Recognition of an Actinomyces iron chaperone by a nanobody

A surface that mixes small nonpolar side chains with amides and carboxylates makes two demands on a binder: it must cover the nonpolar parts closely, and it must replace the hydrogen bonds to water that the polar parts give up. The site on this iron chaperone from Actinomyces is such a surface, formed by helices and nearby loops. The binder is a nanobody of 115 residues, numbered sequentially along its chain. All structures and effects described here come from computation, not measurement.

Target sequence: MTTPIDDYLAGLGEADREALEQLRSTILVVIPGATERLAYNLPAFRVAGKVLARFAAYKDHLSYFPHSGTVLAGIEPGLLEGLDHASKGTLRFGVDTPLAPELVEALIRAKAREVGLDLAPSTS

Starting nanobody: QVQLQESGGGLVQAGGSLRLSCAVSGIDFSRTEMYWYRQAPGKQRELVAIITIRGTPMYADSAKGRFTISRDNTKNTVYLQMDNLKPEDTAVYYCNAIRGRTQYWGQGTQVTVSS

A model of the two together, with the target as the first chain:
Amino acid sequence: MTTPIDDYLAGLGEADREALEQLRSTILVVIPGATERLAYNLPAFRVAGKVLARFAAYKDHLSYFPHSGTVLAGIEPGLLEGLDHASKGTLRFGVDTPLAPELVEALIRAKAREVGLDLAPSTS
Amino acid sequence: QVQLQESGGGLVQAGGSLRLSCAVSGIDFSRTEMYWYRQAPGKQRELVAIITIRGTPMYADSAKGRFTISRDNTKNTVYLQMDNLKPEDTAVYYCNAIRGRTQYWGQGTQVTVSS
């Protein structure tokens, strides 16, 4: 079965698609019950009606959208080291500088806390 | 070159256990996140578990409570201990690593769980 995110990823160049497929897989480990949709024509992952993860590909970079300065402020600074996060609504990365799995989990859990959702732990 | 080689698969009865190993060469293992995927016949490949460079595991729902991922940086090896196996765990299991723009995959090891 194809999802809207499958269609979005199929339209990308191979390197971008592979990088975002891995990000997608990591997101789904953290929120396995998420509904995969497009929001504003970009991939989004929803749990209980709330978007907990979003990403996009652009011409010269990839982005993850925390869409909250509160989310980024709650992330351990070492996990953000080396990333372009000047905007509180965007983390930029590249196919050769993927987001670490620990960072992806931290971002999703911080967003869940902001919107009042309790998520099951991934570690056990 | 980078090589990943899985071993430890086989045929086991439901409720049994297997321990998979993936030996890694040609990459700085201690600075590499490692992944286990599986693919059942006619299904898409799915992520099962992640072990970070710090040794923190992350598990898909299908694996939680039954599977344990670990790594030994002195042996450049990642492991997947699979307990209480079920027929739906039948699949080819692959280890995976990423370096730069390239994903590396092993050949896979078959796990078959009979009822």

At the outset, binder E33, Y35, I50 and M58 gather around target P101, and Y35 also hydrogen-bonds to target Q22. Binder T52 and T56 hydrogen-bond to target E102, while binder Y59, K64 and G65 meet the end of the target chain, P121 to S124.

Variant 1. With Y35F and Y59W in place, the nanobody is predicted to bind much more loosely. Y35F removes a hydroxyl from the CDR1 residue that bonds to target Q22. Y59W enlarges a CDR2 ring that rests against target T123 and S124. Either could disturb the fit, but no reliable bound structure emerges to distinguish them. The starting design is kept.

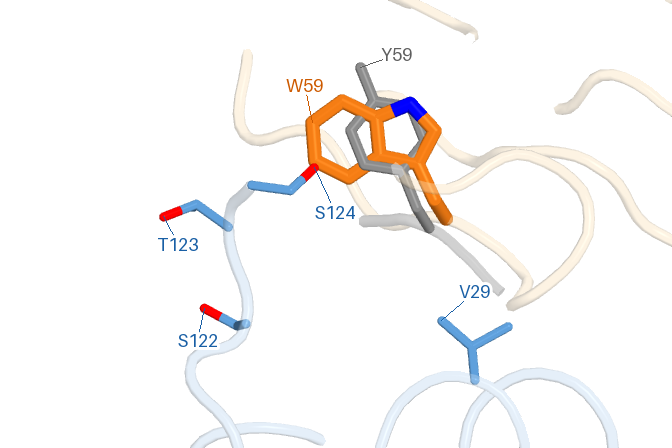
Y59W near target V29 and S122 to S124, with the old side chain gray, the new one orange and target residues blue. Only one of the repeated predictions is pictured each time, with dashes for its possible hydrogen bonds; the text follows the consensus of the predictions, so the two can differ.

Variant 2. If Y59T and R101H are made, binding is likely to be far poorer. Threonine offers less surface to target T123 and S124, and histidine shortens the CDR3 side chain that touches target V95, largely removing its charge. The placement of the binder becomes uncertain, so the cause is unresolved, and both mutations are dropped.

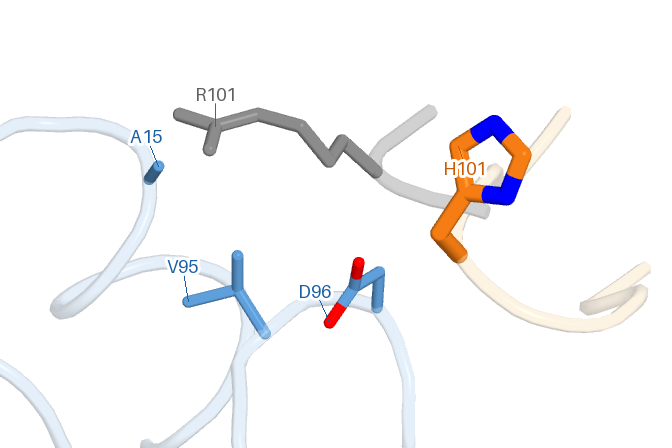
R101H laid onto the earlier design's pose, near target A15, V95 and D96.

Variant 3. The Y35H, R101Y variant, built from the starting design, is computed to be much the weaker binder. Histidine can hydrogen-bond but may not reach target Q22 as tyrosine does, while tyrosine at 101 puts a neutral ring beside target V95 and acidic D96. These remain conjectures without a dependable model of the complex. Neither mutation is retained.

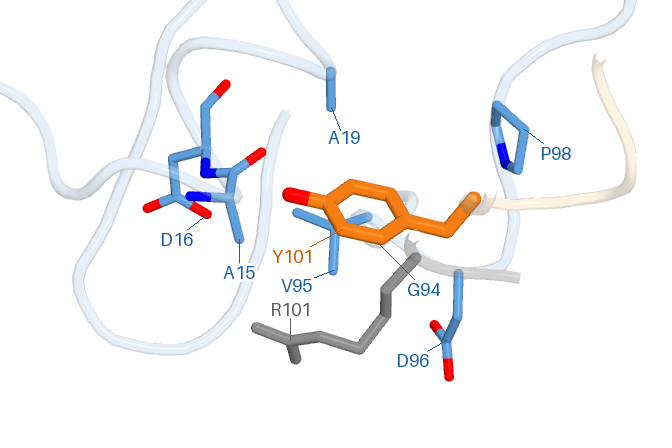
R101Y laid onto the earlier design's pose, with target A15, A19, V95 and D96 among the residues drawn.

Variant 4. Once T56E and P57W are introduced in CDR2, predicted binding is far looser. T56 hydrogen-bonds to target E102, and a glutamate there could repel that partner. P57 only grazes target S122 and T123, but tryptophan adds bulk and removes proline's restraint on the backbone. No clear binding arrangement is found, and the pair is discarded.

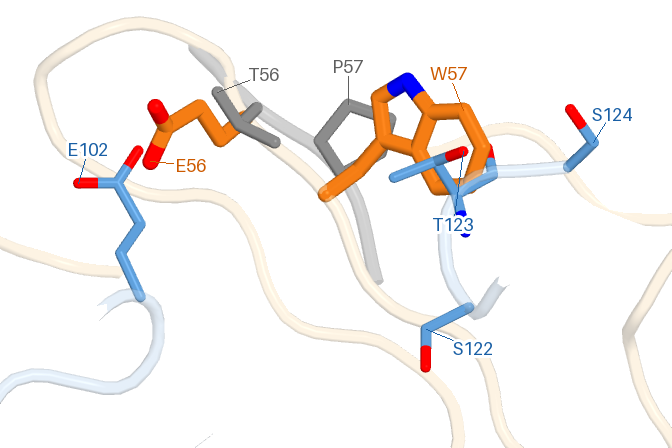
T56E and P57W laid onto the earlier design's pose, near target E102 and S122 to S124.

Variant 5. If I50L is combined with Y59W, binding is expected to be far poorer. Leucine moves the branch point of the CDR2 side chain that lies against target P101, which could spoil a close fit. However, Y59W also appears in variant 1, and the complex is again too uncertain to interpret. The starting design stands.

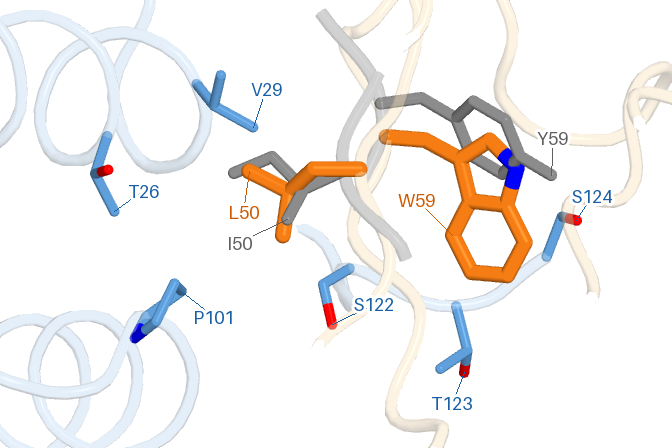
Y59W and I50L, with target T26, V29, P101 and S122 to S124.

Variant 6. The E33D, I98V variant is predicted to be a stronger binder than the starting design. Each side chain loses one carbon. In CDR1, D33 still rests on target P101, while V98 in CDR3 only brushes target Q22 and P98. Framework Y37 gains a hydrogen bond to target Q22, although binder T52 and T56 loosen their hold on target E102. The trimming may give Q22 room to meet other partners. Both mutations carry forward in the best design so far.

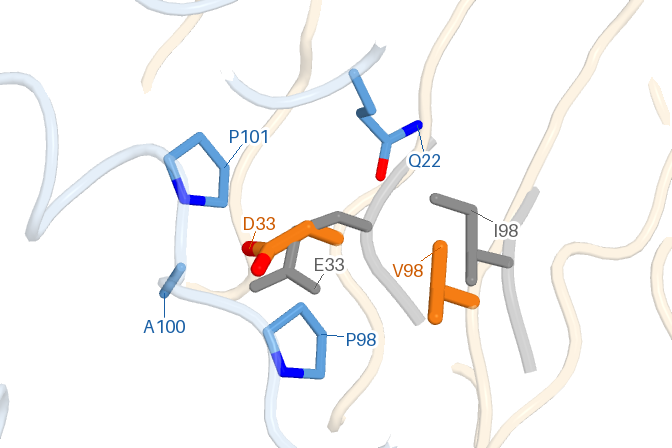
E33D and I98V, with target Q22, P98, A100 and P101.

Variant 7. With M58L, Y59Q and N96F added, the modelled binding is much looser. L58 keeps target P101 and E105 but loses methionine's contacts with V29 and S122. Q59 lacks the backbone hydrogen bond to target S122, and F96 in CDR3 cannot reproduce asparagine's hydrogen bond to target Q22. Losses across the site plausibly add up, and all three mutations are dropped.

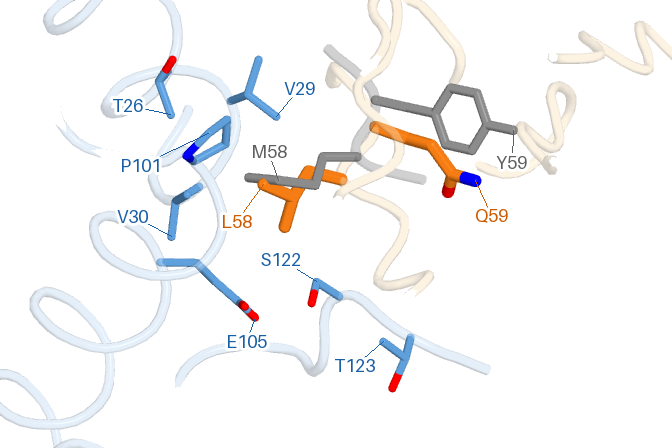
M58L and Y59Q, with target residues including V29, P101, E105 and S122.

Variant 8. If Y35F and P57I are made, binding is likely to be far poorer. F35 stays on target P101 but leaves Q22, and I57 loses proline's light touch on target S122 and T123. Binder T52 and T56 regain hydrogen bonds to target E102, but the Y37 bond to target Q22 goes, as do binder D33's contact with P101 and M58's with S122. The regained bonds apparently cannot offset these losses. The pair is not kept.

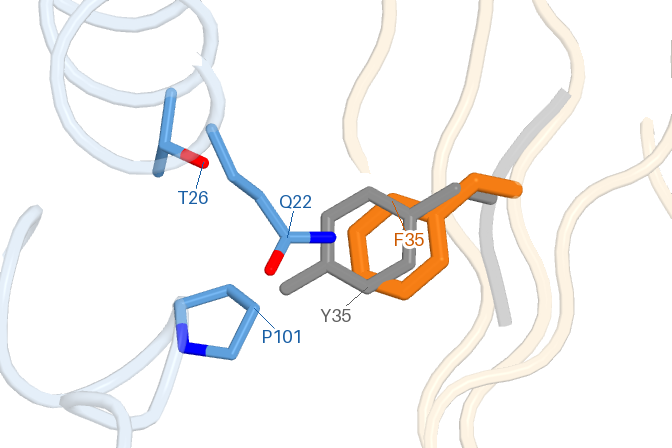
Y35F, with target Q22, T26 and P101.

Variant 9. The D33G, Y35V, Y59P variant is computed to be much weaker than the best design so far. Two side chains covering target P101 shrink, and proline at 59 has no backbone NH to donate. The binder shifts, losing the backbone bond to target S122, M58's contact with target P101 and R54's contacts with target E76 and E102. New packing by binder Y37 and V98 seems a poor exchange, and the variant is set aside.

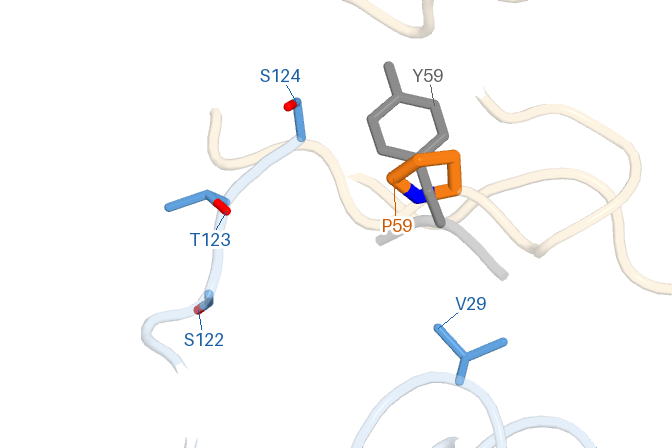
Y59P, with target V29 and S122 to S124.

Variant 10. Once T52I and N96Y are introduced, the nanobody is expected to bind far more loosely. Isoleucine removes a hydroxyl near target E102, and tyrosine replaces the compact amide that bonds to target Q22. No trustworthy complex results. Together with variant 7, this suggests that a ring fits badly at 96, though neither variant isolates it. Both mutations are dropped.

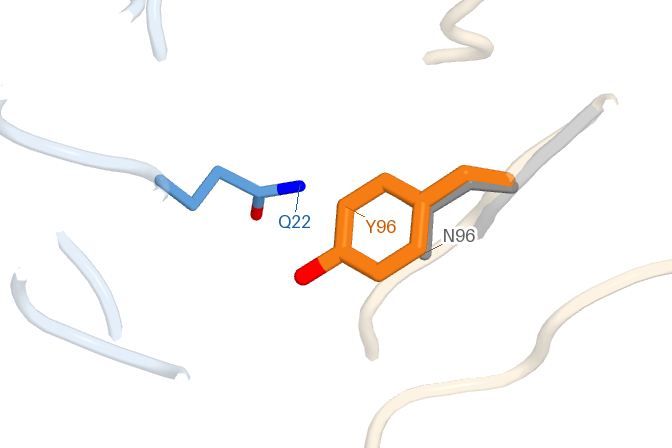
N96Y laid onto the earlier design's pose, beside target Q22.

Variant 11. If I50V and Y59F are made, predicted binding is far poorer. V50 still touches target P101, but F59 loses the backbone bond to target S122 and the packing on T123 and S124. Phenylalanine has the same backbone groups as tyrosine, so the lost bond presumably reflects a change in positioning, which either mutation could cause. Neither is carried forward.

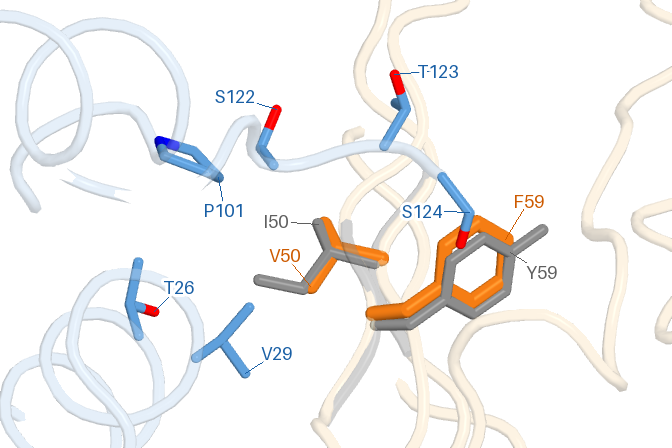
Y59F and I50V, with target T26, V29, P101 and S122 to S124.

Variant 12. The I50R, G100Y variant is predicted to be much the weaker binder. Arginine puts a long, charged side chain where isoleucine covers nonpolar target P101. Tyrosine replaces a flexible CDR3 glycine that skims target V95 and D96. A buried charge or a strained loop could be responsible, but the model cannot place the binder reliably. The pair is discarded.

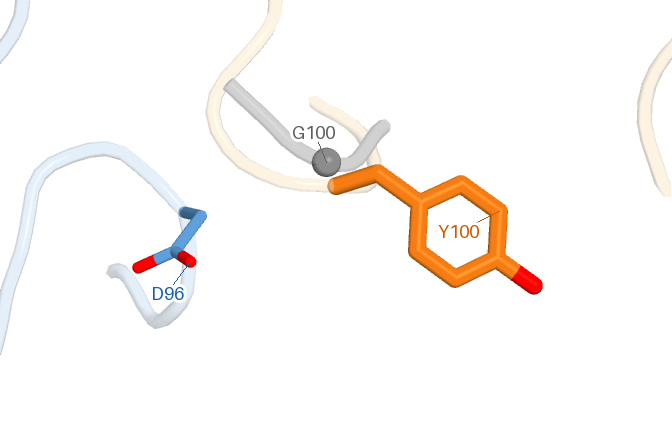
G100Y laid onto the earlier design's pose, beside target D96.

Variant 13. With T56P, P57L and Y59I together, the computed binding is much looser. Moving the proline one position along may reshape CDR2 just before the backbone bond between residue 59 and target S122. No dependable structure is available to test this idea, and variant 6 remains the best design so far.

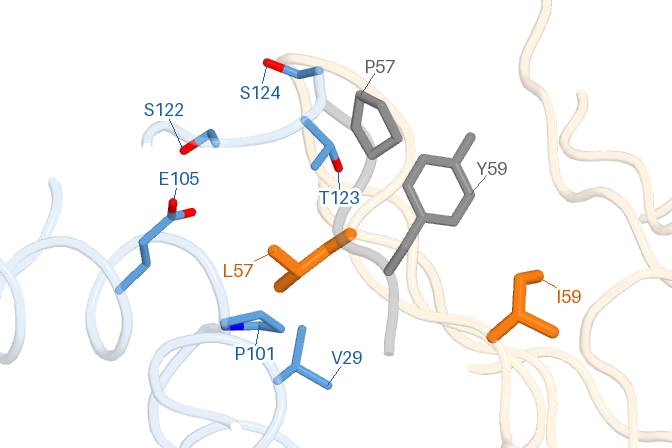
P57L and Y59I, with target residues including V29, P101 and S122 to S124.

Variant 14. If R99V and Q103R are made in CDR3, binding is likely to be better. Position 99 has no lasting target contact before or after. Q103 bonds to the backbone of target E18, whereas R103 lies along E18 and A19 and hydrogen-bonds to target Q22. Arginine's reach and its charge near a glutamate are plausible advantages, although R99V may contribute indirectly. Both join the best design so far.

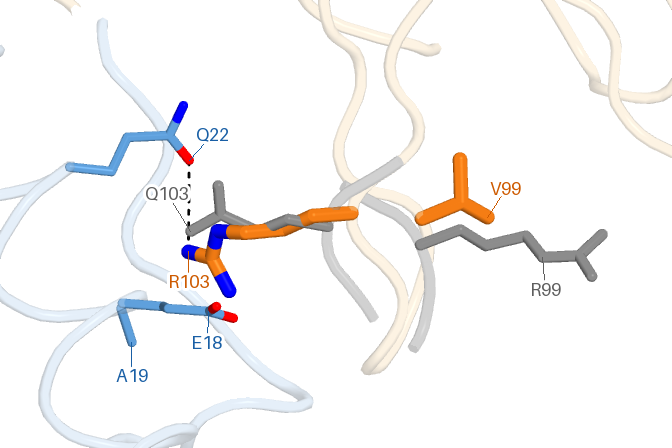
Q103R and R99V, with target E18, A19 and Q22.

Variant 15. The T56H, Y59V, T102D variant is predicted to be stronger than the best design so far. Where T56 only grazes target T123, H56 lies against target E102 and hydrogen-bonds to E105. V59 gives up packing on target T123 but keeps the backbone bond to S122, and position 102 in CDR3 remains without steady contact. Binder I50 gains target T26 and T52 bonds to target E102, while M58 leaves target V29. Better pairing with the two glutamates may explain the gain. All three mutations are kept.

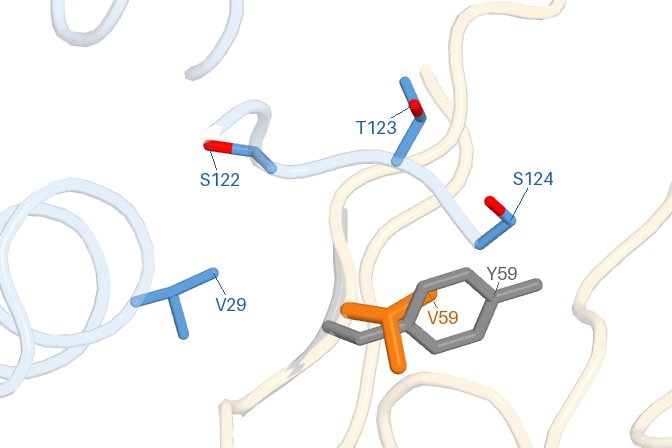
Y59V, with target V29 and S122 to S124.

Variant 16. Once M58G and R103F are introduced, the nanobody is expected to bind far more loosely. Glycine removes the side chain spanning target P101, E105 and S122, and phenylalanine cannot supply arginine's hydrogen bond to target Q22. Either loss could matter, but no reliable complex is obtained. Both mutations are dropped.

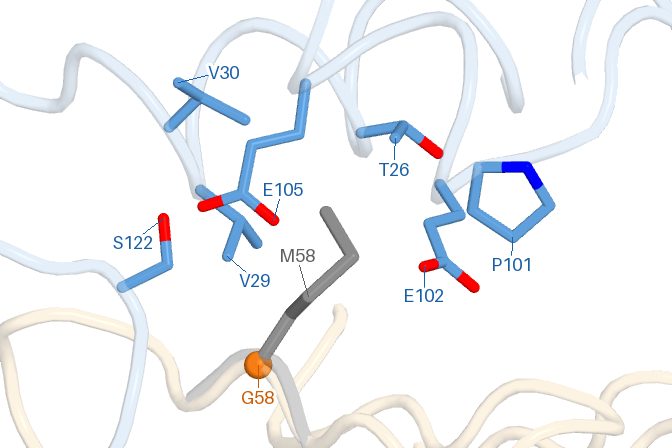
M58G and R103F is the variant shown, laid onto the earlier design's pose, with M58G in close-up near target V29, P101, E105 and S122.

The best design overall is variant 15, which carries E33D, T56H, Y59V, I98V, R99V, T102D and Q103R. It is predicted to bind far better than the starting nanobody, and its interface is modelled with confidence.

Final nanobody: QVQLQESGGGLVQAGGSLRLSCAVSGIDFSRTDMYWYRQAPGKQRELVAIITIRGHPMVADSAKGRFTISRDNTKNTVYLQMDNLKPEDTAVYYCNAVVGRDRYWGQGTQVTVSS

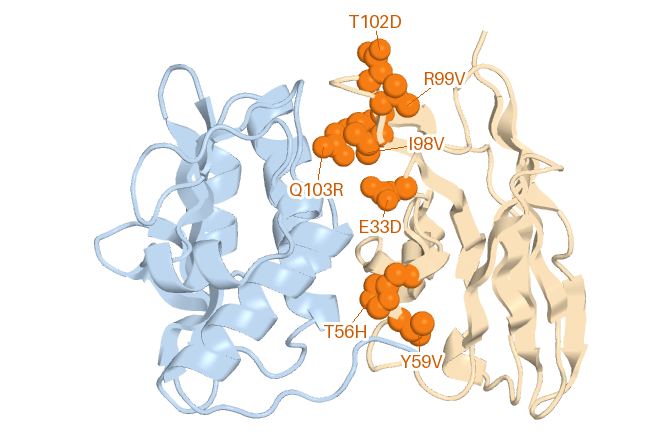
The final complex, with the target pale blue, the binder pale orange and side chains that differ from the start as orange spheres.

Since every variant combines mutations, the preferences of single positions are inferences. The predictions favor hydrogen-bonding partners around target Q22, supplied by binder Y37, N96 and R103, with Y35 packed alongside. They favor close cover of target P101 by binder D33, I50 and M58, and a nonpolar L47 against target S25 and V29. The target's acidic residues suit donors and positive charges: binder T52, R54 and H56 at E102 and E105, and binder R101 in a salt bridge with D96.

At the end of the target chain, the predictions favor preserving the backbone bond from binder position 59 to target S122, supported by binder P57 and K64. Valine at 59 can maintain it, so a ring is not required, although every other substitution tried there occurs in a variant predicted to be much weaker. The changes to avoid, on the same evidence, are replacing binder Y35, I50, P57 or M58, putting aromatic rings at binder 96, 101 or 103, and placing an acid at binder 56 beside the target's glutamates.